The target is ketosteroid isomerase from Anaerolineales, and the binder is a helical miniprotein of 77 residues.

Target sequence: MSREQIEQTVSDYFAAIRSMDGQAFVAVFAADAVSHDPVGAPPVSGYDDLRKFFKGMESTFSQLIMTETAVYINKNEAAVHWQAEGTGQNGKTTVFSGINLFTCNDEGKISSLRAYWDPRAMLAQLKG

Starting binder: SAAERIFELFLDIGDRLADSADMASFVSLFFQLAELANGPNGEKLAEELEKFFEENPDEDPTQDKLEKLARIVEKFA

The site comprises a target helical stretch from Phe53 to Thr60, another from Pro119 to Lys127, and loops around Gly40 and Asn90. The binder addresses it with its first two helices and their connecting loop. Every structure and outcome here is computed, and nothing has been measured. Each design is compared with the template, the best design up to that point.

The first design carries p.Ser20Asp. Binder Ser20, in the loop, hydrogen-bonds to target Arg120. The edit is predicted to help binding. Asp20 makes no lasting target contact, and binder Phe31 loses target Met57, so the contacts do not explain the gain. Attraction between the carboxylate and Arg120 at a distance is one possibility. This design becomes the template.

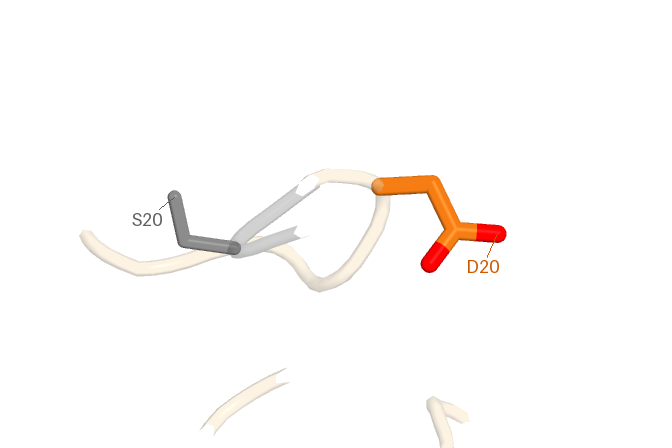
Close-up of p.Ser20Asp, with old side chains gray, new ones orange and target residues blue throughout, though none is near enough to draw here. Here and below, any dashes link polar atoms that lie close in one sampled model; some don't hold up in repeat predictions, and the text doesn't count them.

The next design combines p.Ala18Ile, p.Ala21Val and p.Phe26His. In the binder loop, Ala18 grazes target Arg120 and Ala21 has no stable partner, while Phe26 in helix 2 rests against target Leu123. Predicted affinity falls sharply, and the template stays. No reliable pose emerges. A polar histidine may suit the leucine surface poorly, or branched side chains may strain the loop, but the effects cannot be separated.

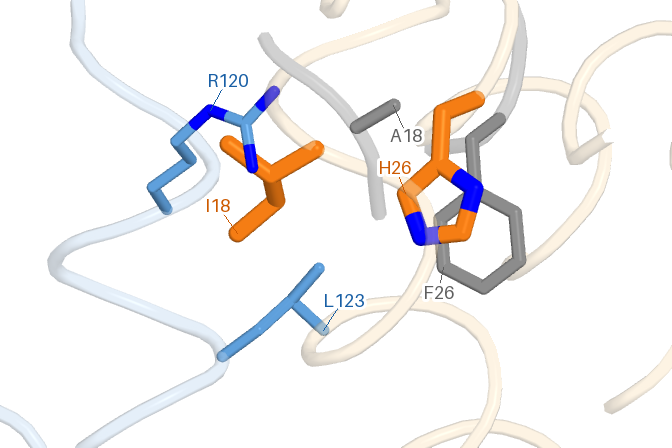
Edits p.Ala18Ile and p.Phe26His, overlaid on the template's pose beside target Arg120 and Leu123.

Edits p.Phe31Ser and p.Ala34Gln both lie in helix 2. Binder Phe31 lies against target Phe53, Gly56, Thr60 and Met122, and Ala34 against Ser59 and Thr60. Following these edits, the modelled complex shows severely impaired binding, and both are dropped. The binder cannot be placed with confidence. Serine probably leaves a hydrophobic patch uncovered, although glutamine may also crowd the target helix.

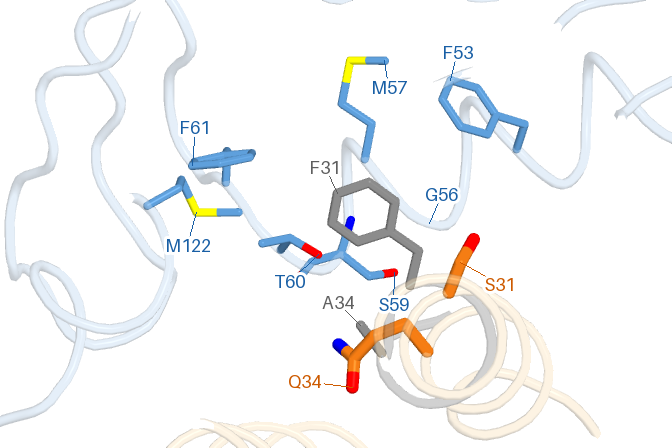
Edits p.Phe31Ser and p.Ala34Gln, with target residues including Phe53, Gly56, Ser59 and Thr60.

Edit p.Asp22Thr replaces a binder loop residue that brushes target Gly40. Predicted binding is diminished, and the template keeps Asp22. Thr22 has no persistent contact. Binder Asp20 gains a salt bridge to target Arg120, Met23 gains Leu123 and Phe31 regains Met57, none of which explains a loss. Aspartate may be the better cap for the start of helix 2.

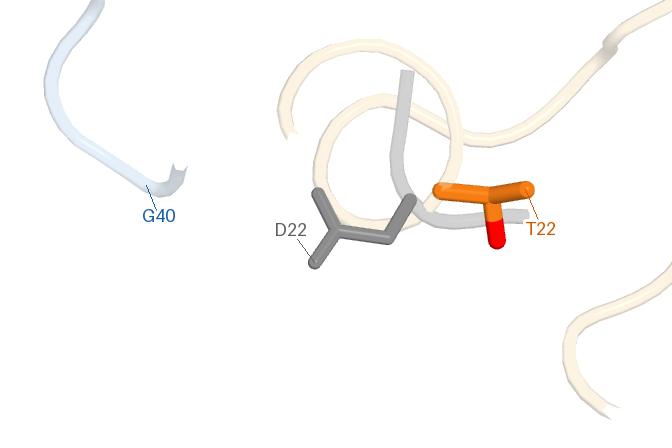
Edit p.Asp22Thr beside target Gly40.

Edit p.Ala18Glu changes the loop alanine that lightly touches target Arg120. The prediction flags a loss of affinity, so Ala18 remains. Glu18 still only skims the arginine, while binder Asn38 gains a hydrogen bond to target Ser59. The contacts give no clear cause, but placing an acid near a base evidently does not guarantee a salt bridge.

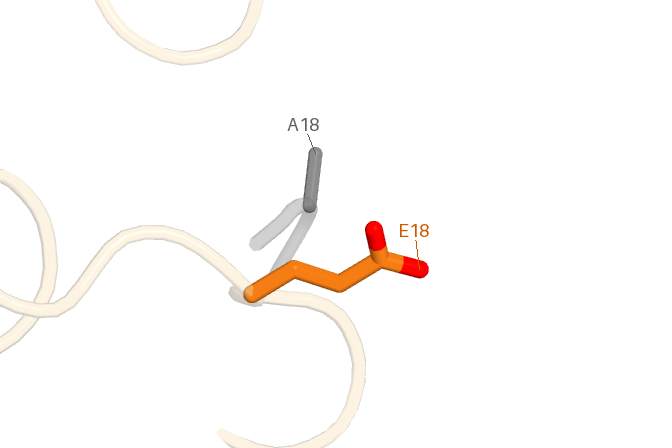
Edit p.Ala18Glu, with no target residue near enough to draw.

Another design joins p.Asp19Ser, p.Phe30Met and p.Phe31Leu. Binder Asp19 has no regular partner, Phe30 meets target Thr60 and Leu123, and Phe31 covers the patch around Phe53. Together the edits are predicted to hurt binding badly, and none is kept. The model finds no dependable pose. Removing neighboring aromatic rings together may cost too much hydrophobic packing, though the loop edit could contribute.

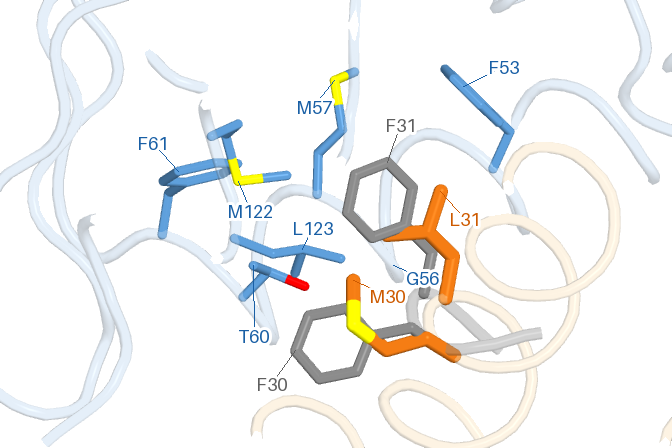
Edits p.Phe31Leu and p.Phe30Met, with target residues including Phe53, Thr60, Met122 and Leu123.

Edit p.Phe31Leu appears again, now with p.Met23Ala and p.Ala34Val. Besides the Phe31 patch, these involve target Pro119 and Arg120, touched by binder Met23, and Ser59 and Thr60, touched by Ala34. Predicted affinity is about maintained, and the template stands. Ala23 keeps both partners, Leu31 retains Gly56 and Thr60, and Val34 retains Ser59. Elsewhere, binder Phe7 reaches target Gly88, while Leu17 and the Ala21 backbone engage Arg120, perhaps compensating. Leucine at 31 is thus tolerated in this company, which suggests it was not the sole cause of the preceding loss.

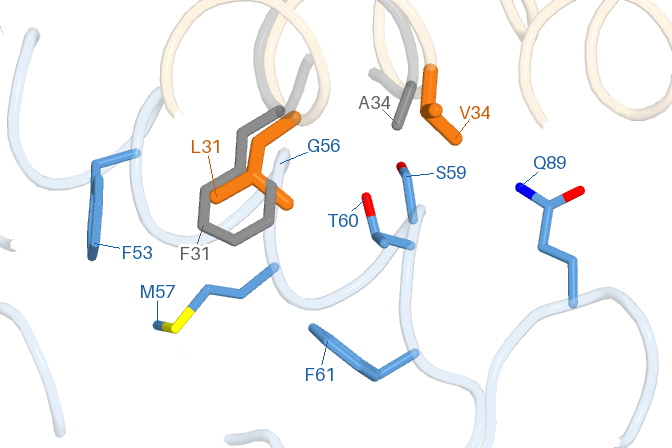
Edits p.Phe31Leu and p.Ala34Val, with target residues including Gly56, Ser59 and Thr60.

Edit p.Glu35Phe alters a helix 2 residue that leans on target Lys55. The modelled complex shows essentially unchanged binding, and the edit is set aside. Phe35 leans on the same lysine. Either side chain can probably lie along its hydrocarbon stem, so the glutamate's charge seems dispensable.

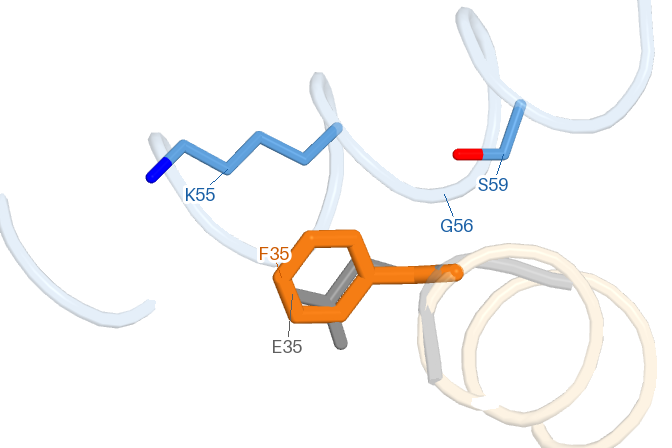
Edit p.Glu35Phe, with target Lys55, Gly56 and Ser59.

In p.Ser28Phe, the original helix 2 serine only just reaches target Ala41 and Pro42. Predicted binding is preserved at about the same level, and Ser28 stays. The new ring sits more fully against both residues, but this loop may be too exposed for the added contact to be worth much.

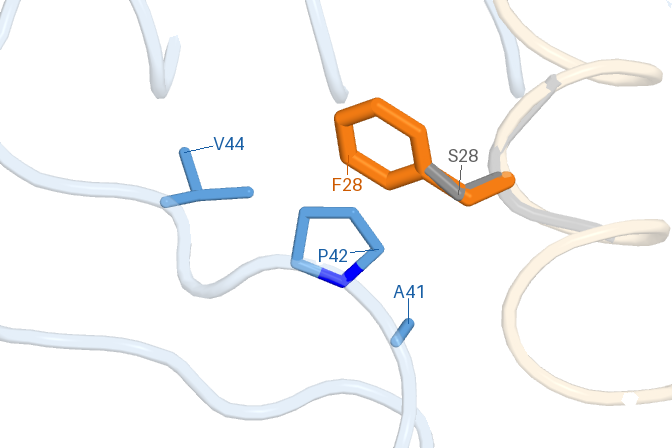
Edit p.Ser28Phe, with target Ala41, Pro42 and Val44.

The following design pairs p.Leu11Tyr with p.Ala18Gly. Binder Leu11, in helix 1, contacts target Leu126 and Lys127, and Ala18 grazes Arg120. The prediction points to lower affinity, so neither is adopted. Tyr11 keeps both partners, and the Gly18 backbone hydrogen-bonds to Arg120. The contacts leave the loss unexplained; a bulkier ring or a looser loop could be responsible.

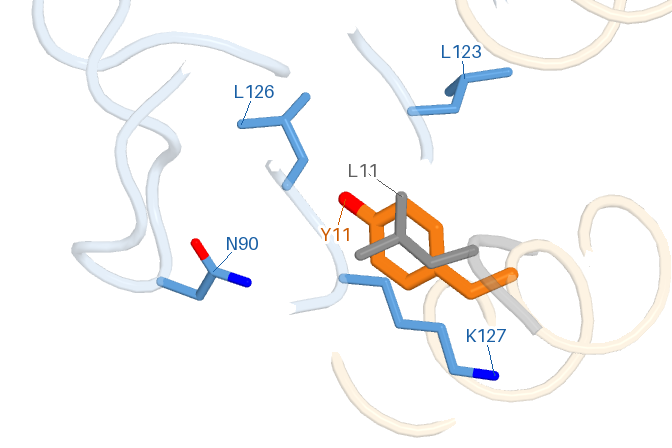
Edit p.Leu11Tyr, with target Asn90, Leu123, Leu126 and Lys127.

Edit p.Ser25Val affects a helix 2 serine in marginal contact with target Gly40, Ala41 and Pro42. It is predicted to help binding, and the design becomes the template. Val25 itself merely brushes Gly40, but binder Phe7 gains target Gly88, and Asn38 hydrogen-bonds to Ser59. The benefit may be indirect, through a small shift in how the binder sits.

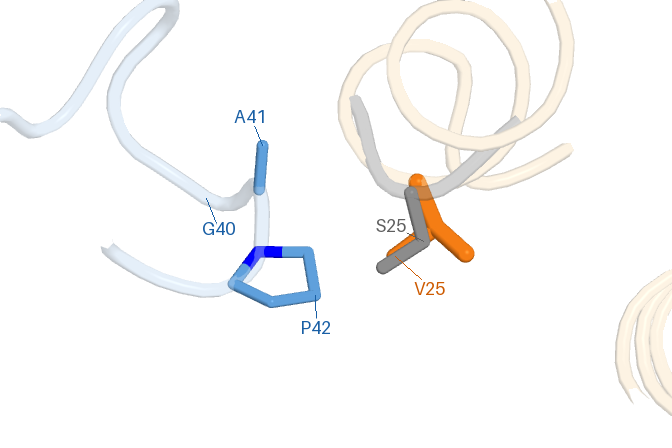
Edit p.Ser25Val, with target Gly40, Ala41 and Pro42.

Edits p.Asp12Val and p.Ala24Gln come together. Binder Asp12, in helix 1, forms a salt bridge with target Lys127, and Ala24, in helix 2, fits against Gly40 and Ala41. Predicted affinity decreases greatly, and the template is retained. Val12 has no lasting partner, and Gln24 keeps only Gly40. Binder Phe7 loses target Gly88 and Phe31 loses Phe61, although Asp20 pairs with Arg120. The missing Lys127 bridge, crowding at the target loop, or both could account for this.

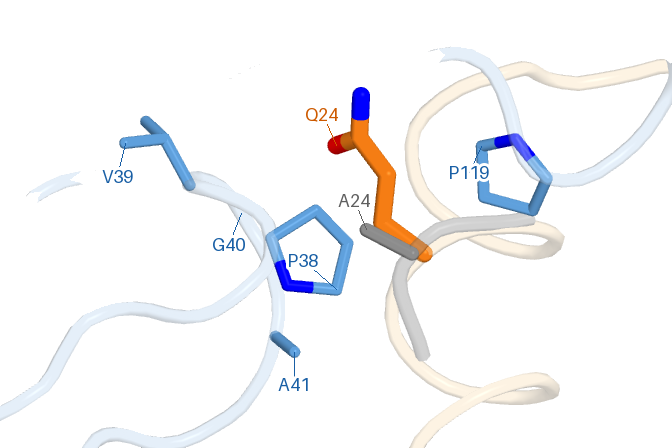
Edit p.Ala24Gln beside the target loop from Pro38 to Ala41, and Pro119.

Further along helix 2 are p.Glu35Asp and p.Asn38Lys. Binder Glu35 rests on target Lys55, and Asn38 hydrogen-bonds to Ser59. Following these edits, the modelled complex shows improved binding, and both enter the template. Asp35 keeps Lys55 and now hydrogen-bonds to Ser59, while Lys38 lies against that serine. The shorter acid may be better placed for the hydroxyl, but neither edit is tested alone.

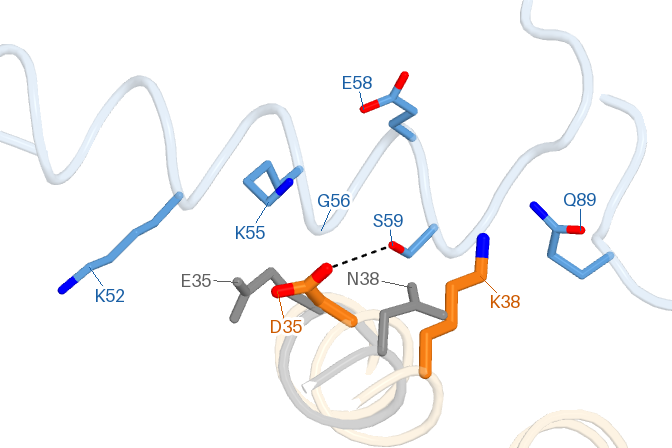
Edits p.Glu35Asp and p.Asn38Lys, with target residues including Lys55, Glu58 and Ser59.

Edit p.Arg16Gly replaces a helix 1 residue with no consistent target contact. Predicted binding is diminished, and Arg16 is kept. Gly16 likewise has no partner, and binder Phe7 loses target Thr60. Glycine favors helices poorly, so it may loosen the helix that presents Phe7.

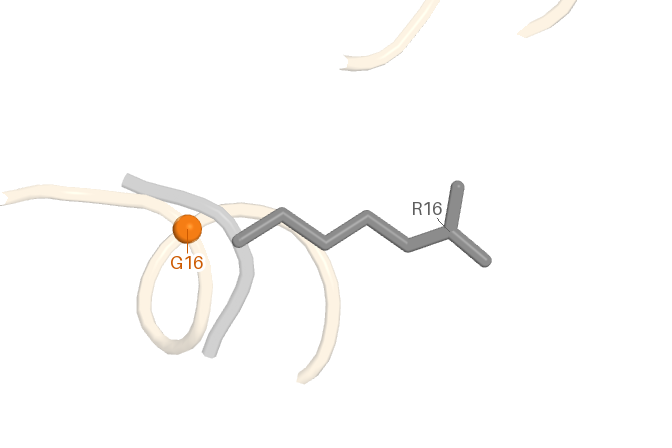
Edit p.Arg16Gly, with no target residue near enough to draw.

The next combination is p.Phe10Leu, p.Met23Gly and p.Asp64Glu. Binder Phe10 in helix 1 and Asp64 in helix 4 have no steady partners, while Met23 lies on target Pro119 and Arg120. The prediction flags an affinity gain, and all are carried forward. Leu10 and Glu64 still lack partners, and Gly23 hardly reaches the methionine's former neighbors. Binder Phe31 trades target Met122 for Met57, Ala34 loses Thr60, and Lys38 gains a hydrogen bond to Ser59. The binder may settle differently, though no single edit can be credited. As the earlier alanine suggested, position 23 seems not to need bulk.

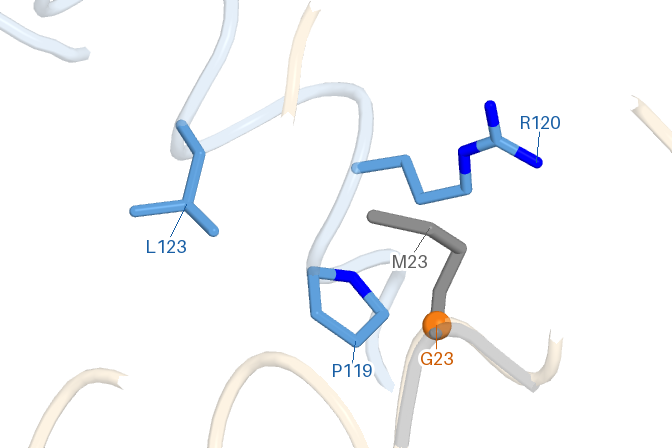
Edit p.Met23Gly, with target Pro119, Arg120 and Leu123.

Edit p.Asp15Glu lengthens a helix 1 residue that touches target Lys127. It is predicted neither to help nor to hurt binding appreciably, so the template is unchanged. Glu15 makes the same contact, probably because the flexible lysine accommodates either length.

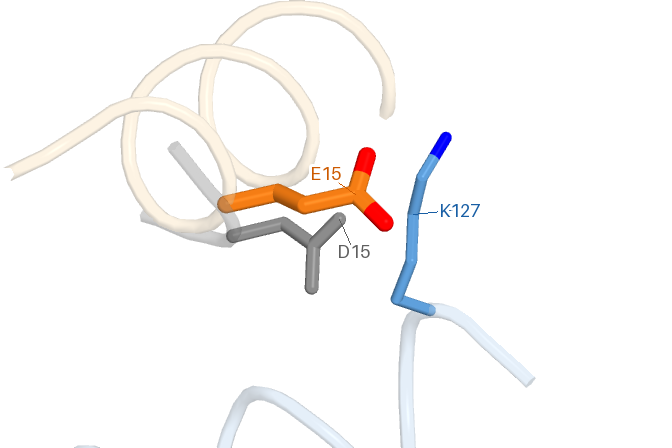
Edit p.Asp15Glu beside target Lys127.

The best design overall carries p.Phe10Leu, p.Ser20Asp, p.Met23Gly, p.Ser25Val, p.Glu35Asp, p.Asn38Lys and p.Asp64Glu. It is predicted to bind far better than the starting binder, with a confidently modelled interface.

Final binder: SAAERIFELLLDIGDRLADDADGAVFVSLFFQLADLAKGPNGEKLAEELEKFFEENPDEDPTQEKLEKLARIVEKFA

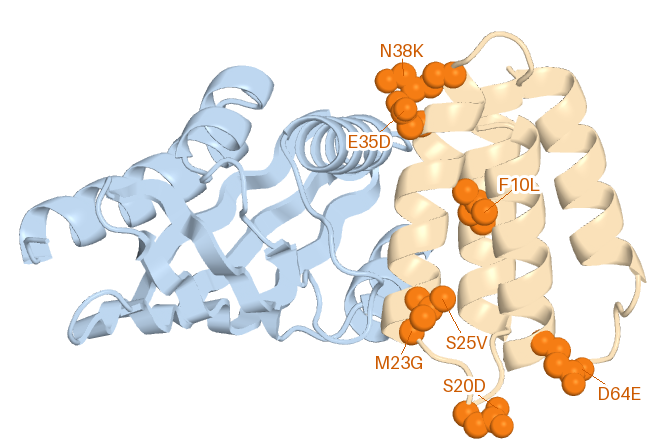
The final complex, with the target pale blue, the binder pale orange and side chains that differ from the start as orange spheres.

Against this target, the predictions favor a hydrophobic center. Binder Phe31 covers target Phe53, Gly56, Met57, Thr60 and Phe61, while Leu11, Phe26, Val27 and Phe30 gather around Leu123, and Phe7 lies by Thr60 and Asn90. Polar groups line the edges: binder Glu8 bonds to target Asn90, Asp12 to Lys127, Asp35 and Lys38 to Ser59, and the backbone of Leu17 and Ala18 to Arg120. The favored designs keep small residues at binder positions 24 and 34, tolerate them at 23, and benefit from Asp20 and Val25 despite little direct contact.

The predictions disfavor replacing Ala18 or Asp22 with the residues tried, and putting glycine at 16. The largest predicted losses, all from combined edits, accompany polar residues at 26 or 31, removal of both rings at 30 and 31, or loss of the Lys127 salt bridge together with bulk at 24. Extra aromatic surface at 28 or 35 brings no predicted gain.